Biochemist: The target is a DUF1508 domain-containing protein from Morganellaceae.

Target sequence: MAAGHYDLKKTKNGQFYFNLVAANGDIILSSEMYTTKAAANKGIHSVQVNSPDKTRHEVRKNKSGKPYFVLKARNHQIIAISETHANEASMKKSIQSVIKIGPTESIRDLTKQN

Starting nanobody, numbered sequentially: QVQLVESGGGLVQAGGSLRLSCAASGFTSDEIQRNWFRRAPGKEREFVAAISWSSGNTFYTDSVQGRFTISRDHAKNTVSLQMNSLRPEDTAVYYCAATVYVGHGFYHYWGQGTRVTVSA

Predicted complex (target, then binder):
Amino acid sequence: MAAGHYDLKKTKNGQFYFNLVAANGDIILSSEMYTTKAAANKGIHSVQVNSPDKTRHEVRKNKSGKPYFVLKARNHQIIAISETHANEASMKKSIQSVIKIGPTESIRDLTKQN
Amino acid sequence: QVQLVESGGGLVQAGGSLRLSCAASGFTSDEIQRNWFRRAPGKEREFVAAISWSSGNTFYTDSVQGRFTISRDHAKNTVSLQMNSLRPEDTAVYYCAATVYVGHGFYHYWGQGTRVTVSA
Repeated sequence: MAAGHYDLKKTKNGQFYFNLVAANGDIILSSEMYTTKAAANKGIHSVQVNSPDKTRHEVRKNKSGKPYFVLKARNHQIIAISETHANEASMKKSIQSVIKIGPTESIRDLTKQN
Repeated sequence: QVQLVESGGGLVQAGGSLRLSCAASGFTSDEIQRNWFRRAPGKEREFVAAISWSSGNTFYTDSVQGRFTISRDHAKNTVSLQMNSLRPEDTAVYYCAATVYVGHGFYHYWGQGTRVTVSA
């Protein structure tokens, strides 16, 4: 079975985005919105390249104090964001998953069902 | 429609200071981070500084650490960049950027930029 994959999606208004999805079906990263499919695919590549580098993951807290993390490119621009987690342990486990599965070349193109 | 407006650029001699400001309007979603980037003539845009909107944590590129200070004002929805001990190599167009959560992901909004020239 694949360890995880990217789901490439399209909104009703024609914007593109992707998720990194763990083997259990959990969404662990969400991308920015893109105006073209080509740009979204370049975004997937950026996550694949940057995700194995632990230093590109930065811990944050939301207004409610719940932890989440961002994935950054070398130029410090945020390229993906995690869901909020109940606690630090869950978030740290999710970071480890992203490091391991982020380089996957497995991509599901879900934009064709529009 | 999110709009970002930079101000405070200008000409200054080396060793001097400038304060840039970035006002934002039109947000309907959660802002994650406000950033400053810069682009010198003939070079790629490079990161300068960022502030996490909710926590206030700050991040700086190495070459400006200790000289530049990013700060925020939630009430006015503005971010400032205090630039001290300016050097000729700080000459660039400075861009404000906002990273905003939008449904299934996020989006980067960019201002038009403000020009900073540091003379020897």

Structural biologist: Every structure and binding verdict here comes from prediction, not measurement.

Biochemist: What does p.His104Gly + p.His108Asn do in the nanobody's CDR3?

Structural biologist: His104 rests against target Tyr17, and His108 hydrogen-bonds to target Gln77 and the Ile78 backbone. Predicted affinity is essentially unchanged, so the start remains the baseline. Gly104's backbone bonds to target Ser30 and Asn108 to target Glu32, perhaps offsetting the losses.

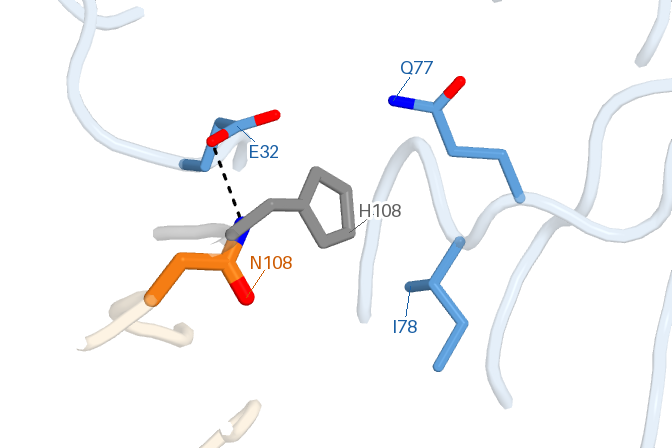
The p.His108Asn swap, old side chain gray and new orange, with target Glu32, Gln77 and Ile78 in blue. The close-ups each come from a single predicted structure, whose polar contacts are dashed; only those that persist from model to model count as bonds in the text.

Biochemist: And p.Tyr101Ser + p.Phe106Asp?

Structural biologist: Tyr101 touches target Ile81, while Phe106 nestles among target Ser31, Glu32 and Ile78 through Ile81. This candidate is predicted to bind far worse. No reliable pose emerges, but burying a charge in that largely hydrophobic patch is probably costly.

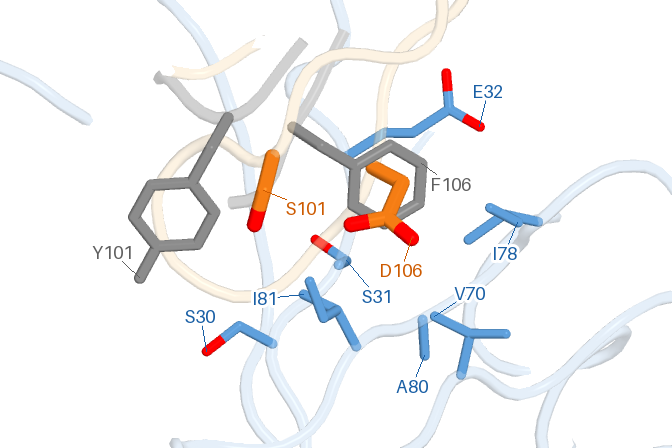
Swaps p.Tyr101Ser + p.Phe106Asp with target Glu32, Ile78 and Ile81.

Biochemist: What about p.Gln33Asp, in CDR1?

Structural biologist: Gln33 hydrogen-bonds to target Arg60 and touches target Ile78. The swap is expected to enhance affinity and joins the baseline. Asp33 keeps the Ile78 contact and forms a salt bridge with Arg60, so charge pairing likely explains the gain.

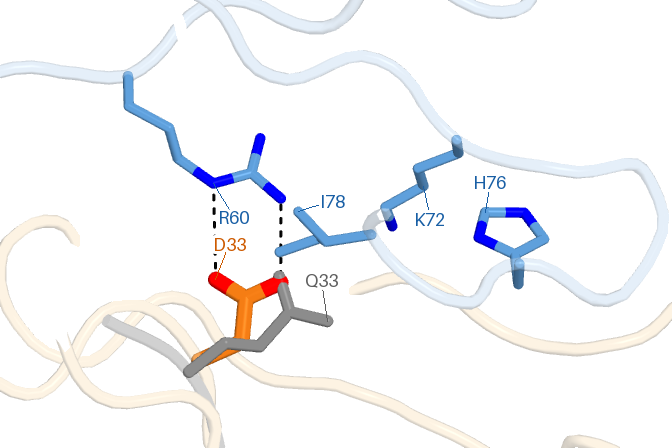
Swap p.Gln33Asp with target Arg60 and Ile78.

Biochemist: How does p.Ser54Asp + p.Tyr101Arg fare?

Structural biologist: Ser54, in CDR2, bonds to target Lys61's backbone; Tyr101 lies against target Ile81. Predicted affinity is higher, and both swaps carry forward. Asp54 meets target Asn62 and Lys63, while Arg101 still reaches Ile81. An acid may suit that lysine-rich stretch, though neither swap is isolated.

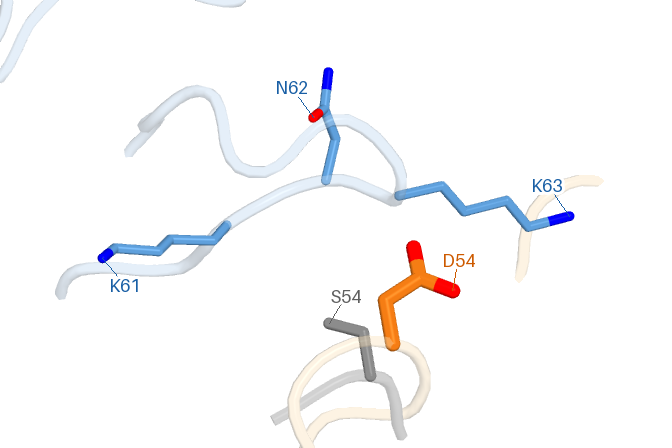
Swap p.Ser54Asp with target Lys61, Asn62 and Lys63.

Biochemist: What happens with p.Asp33Ala + p.His104Gly?

Structural biologist: Asp33 pairs with target Arg60, and His104 touches target Tyr17. Predicted affinity is much lower, with no dependable pose. Losing the salt bridge is a plausible cause, but the glycine may contribute.

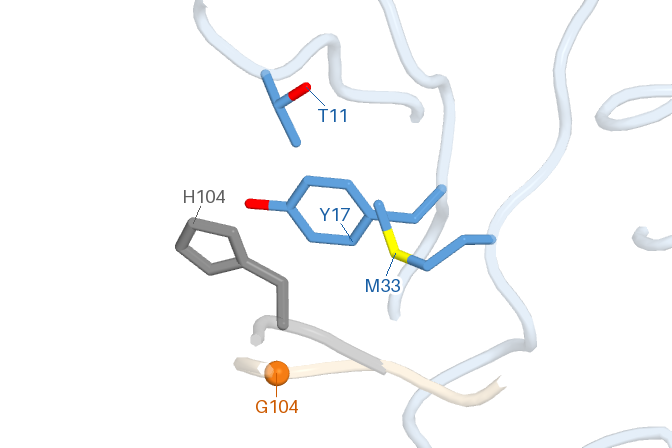
Swap p.His104Gly with target Thr11, Tyr17 and Met33.

Biochemist: And p.Arg101Val + p.His104Phe?

Structural biologist: The old residues contact target Ile81 and Tyr17, respectively. The candidate is predicted to bind worse. Phe104 retains Tyr17, but Val101 only grazes Ile81, suggesting valine is too short.

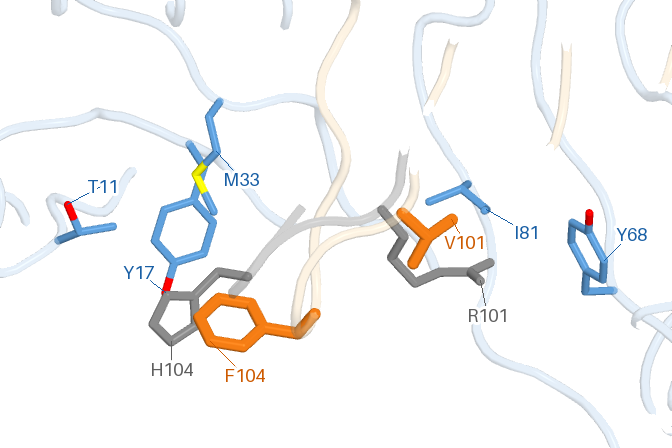
Swaps p.Arg101Val + p.His104Phe with target Tyr17 and Ile81.

Biochemist: What of p.Ser52Gln + p.Phe106Asn?

Structural biologist: Ser52, in CDR2, skims target Arg60; Phe106 covers the target's hydrophobic patch. The pair is expected to reduce affinity sharply. The pose is uncertain, but a small amide probably replaces the ring poorly.

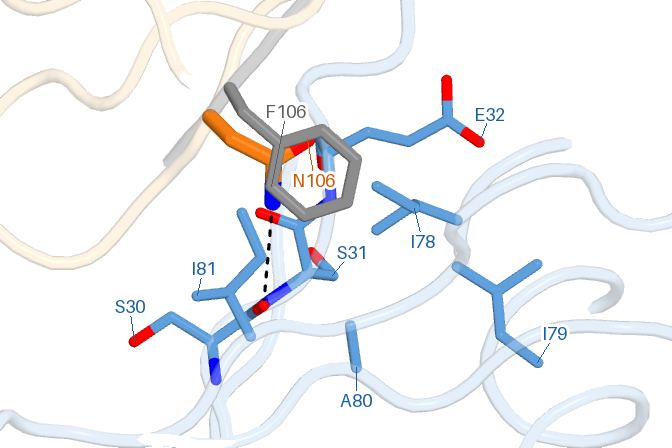
Swap p.Phe106Asn with target Ile78 through Ile81.

Biochemist: How about p.Phe59Glu + p.Thr99Ile?

Structural biologist: CDR2's Phe59 leans on target Glu58 and Arg60, and CDR3's Thr99 on target Ile78. This candidate is predicted to bind better and becomes the baseline. Glu59 gains a salt bridge with target Lys72 and a hydrogen bond to target His76, possibly outweighing repulsion from Glu58. Ile99 hardly reaches Ile78, though its contribution cannot be separated.

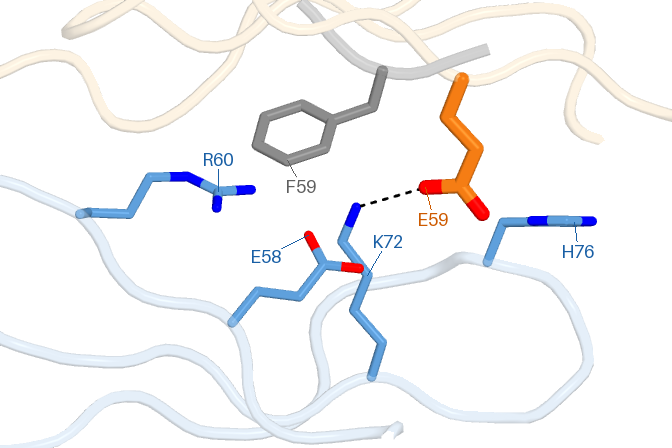
Swap p.Phe59Glu with target Glu58, Arg60, Lys72 and His76.

Biochemist: And p.Gly105Leu + p.Tyr107Val?

Structural biologist: Gly105 brushes target Ser30, Ser31 and Ile81; Tyr107 sits against target Met33. Predicted affinity is about level, so the baseline stays. Both new residues touch Met33, and Leu105 adds target Tyr17, apparently without net benefit.

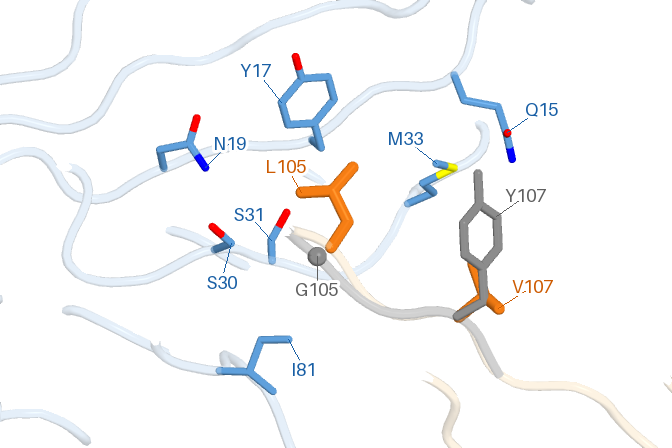
Swaps p.Gly105Leu + p.Tyr107Val with target Tyr17 and Met33.

Biochemist: What does p.Glu59Asp + p.Phe106Arg do?

Structural biologist: Glu59 engages target Lys72 and His76, and Phe106 the hydrophobic patch. The candidate is predicted to bind far worse and cannot be placed reliably. Arginine may resist burial, and the shorter acid may miss its partners.

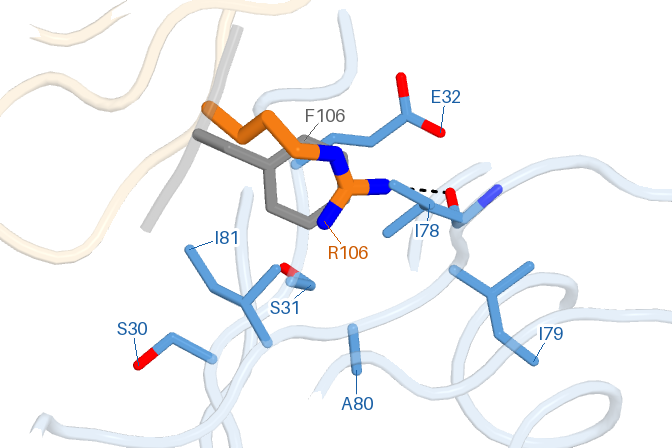
Swap p.Phe106Arg with target Ile78 through Ile81.

Biochemist: What about p.Ile32Tyr + p.Gly105His?

Structural biologist: Ile32, in CDR1, contacts target Ile81, which Gly105 also grazes. Predicted affinity is far lower. Tyr32 keeps Ile81 and adds target Tyr68, His105 meets target Tyr17 and Met33, and binder Ser52 loses target Arg60. These contacts don't explain so large a drop.

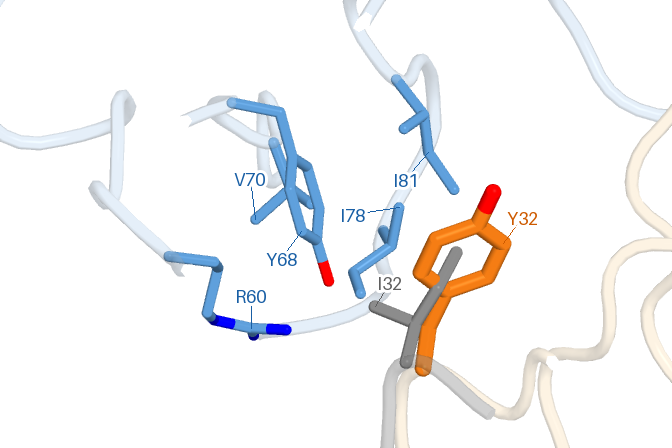
Swap p.Ile32Tyr with target Tyr68 and Ile81.

Biochemist: And p.Arg101His + p.Phe106Ile?

Structural biologist: In this baseline, Arg101 touches target Ile81 and bonds to target Ser82's backbone; Phe106 spans the patch. The swaps are expected to reduce affinity. His101 lacks the Ser82 bond. Ile106 makes backbone bonds to target Ser31 and Met33 but packs against only target Ala80 and Ile81, suggesting incomplete filling.

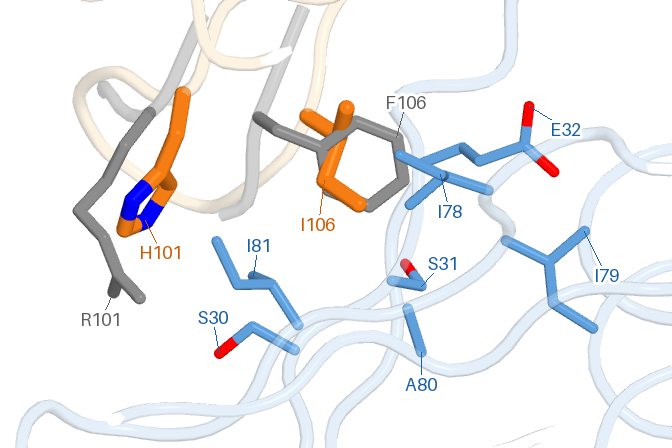
Swaps p.Arg101His + p.Phe106Ile with target Ser31, Ala80 and Ile81.

Biochemist: How does p.Ser29Thr + p.Arg101Lys compare?

Structural biologist: CDR1's Ser29 skims target Lys63, while Arg101 holds target Ile81 and Ser82. Predicted affinity is lower. Thr29's backbone bonds to Lys63, but Lys101 misses Ser82, hinting that positive charge alone is insufficient.

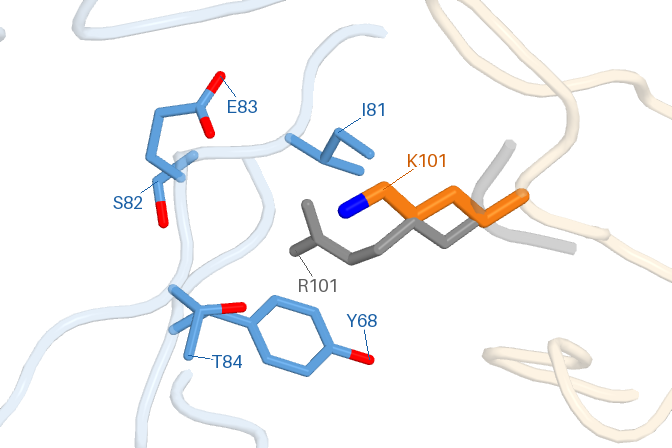
Swap p.Arg101Lys with target Ile81 and Ser82.

Biochemist: What happens with p.Asp30Trp?

Structural biologist: Asp30, in CDR1, scarcely contacts target Lys63. The candidate is predicted to bind worse. Trp30 reaches target Asn62, Tyr68 and Thr84, but binder Asp54 loses its bond to target Lys61, so the bulk may displace CDR2.

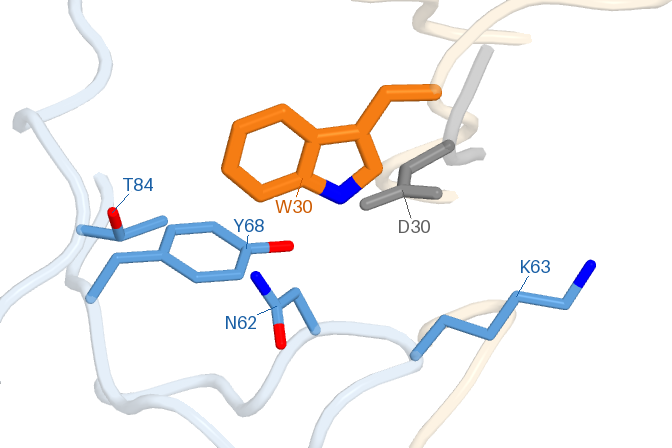
Swap p.Asp30Trp with target Asn62, Tyr68 and Thr84.

Biochemist: And p.Ser29Asp + p.Asp30Trp?

Structural biologist: Both old residues lightly brush target Lys63. Predicted affinity is lower than the baseline's. Asp29 finds no lasting partner, and Trp30 sits as before, with the Lys61 bond again missing, perhaps through the same displacement.

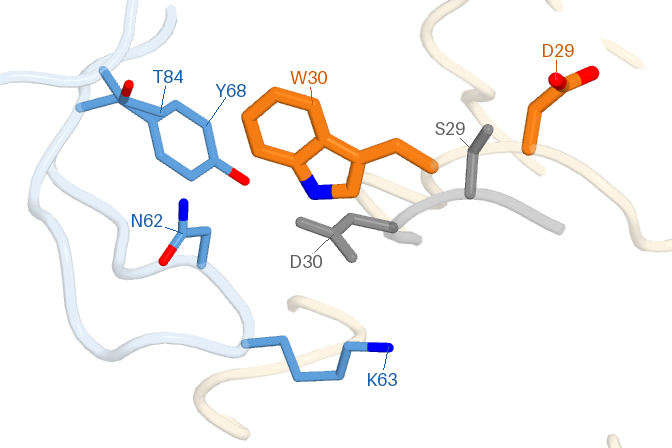
Swaps p.Ser29Asp + p.Asp30Trp with target Asn62, Lys63 and Tyr68.

Biochemist: What does p.His104Gly do alone?

Structural biologist: His104 now hydrogen-bonds to target Glu83 and, through its backbone, target Ser30. The swap is expected to reduce affinity. Glycine keeps only the Ser30 bond. The starting design lacks the Glu83 contact, which may explain why the first candidate tolerates glycine.

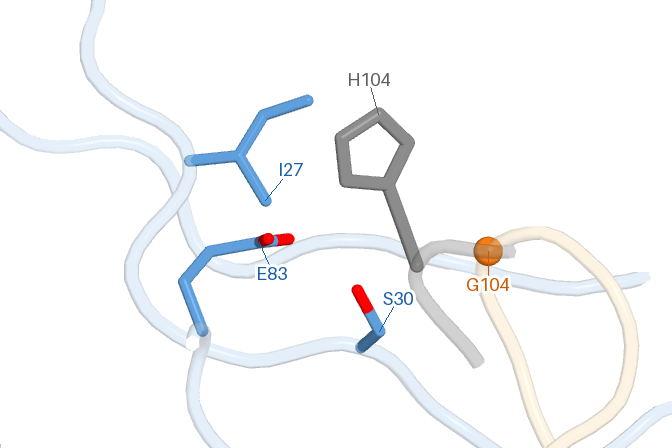
Swap p.His104Gly with target Ser30 and Glu83.

Biochemist: How about p.Arg101Phe + p.Phe106Trp?

Structural biologist: Arg101 meets target Ile81 and Ser82, and Phe106 occupies the patch. This candidate is predicted to bind worse. Trp106 still covers the patch, but Phe101 lacks the Ser82 bond and binder Ile32 leaves Ile81. Either the missing bond or extra bulk could be responsible.

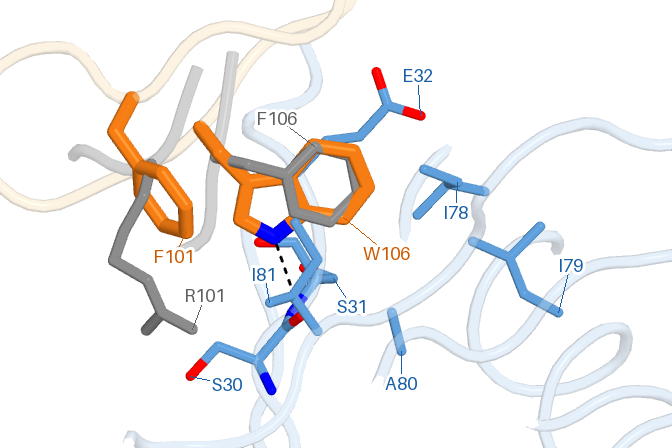
Swaps p.Arg101Phe + p.Phe106Trp with target Ser31, Ile78 and Ile81.

Biochemist: And p.Ser52Trp + p.Arg101Leu?

Structural biologist: Ser52 rests on target Arg60; Arg101 engages target Ile81 and Ser82. Predicted affinity is lower. Trp52 adds target Glu58, but Leu101 loses Ser82 and only skims Ile81, losses that may outweigh the added packing.

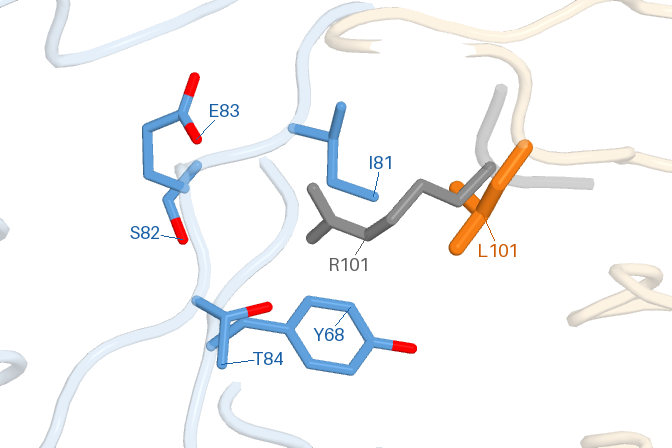
Swap p.Arg101Leu with target Ile81 and Ser82.

Biochemist: Which candidate ranks highest overall?

Structural biologist: The one carrying p.Gln33Asp + p.Ser54Asp + p.Phe59Glu + p.Thr99Ile + p.Tyr101Arg. It is predicted to bind far better than the start, with a confidently modelled interface.

Its sequence: QVQLVESGGGLVQAGGSLRLSCAASGFTSDEIDRNWFRRAPGKEREFVAAISWDSGNTEYTDSVQGRFTISRDHAKNTVSLQMNSLRPEDTAVYYCAAIVRVGHGFYHYWGQGTRVTVSA

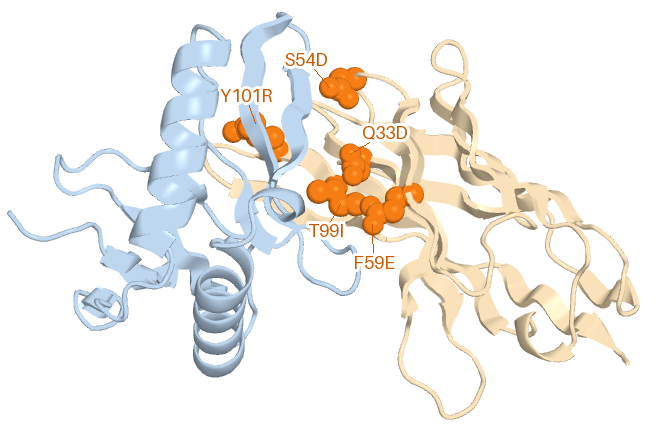
The final complex, target pale blue and binder pale orange, with changed side chains as orange spheres.

Biochemist: What does this target want from a binder?

Structural biologist: The predictions favor a hydrophobic center ringed by polar partners. Binder Phe106 covers target Ile78 through Ile81, with binder Ile32 alongside. Acids suit the target's basic face: binder Asp33 pairs with target Arg60, the only gain isolated to one swap, while binder Asp54 and Glu59 meet target Lys61 and Lys72. In CDR3, the predictions prefer long, hydrogen-bonding Arg101 for target Ile81 and Ser82, and His104 for target Glu83.

They disfavor tryptophan at binder position 30 and, in this baseline, glycine at 104. Paired swaps also argue, less directly, against removing Asp33, enlarging Ile32, or replacing Arg101 or Phe106, above all with a polar or charged residue at 106.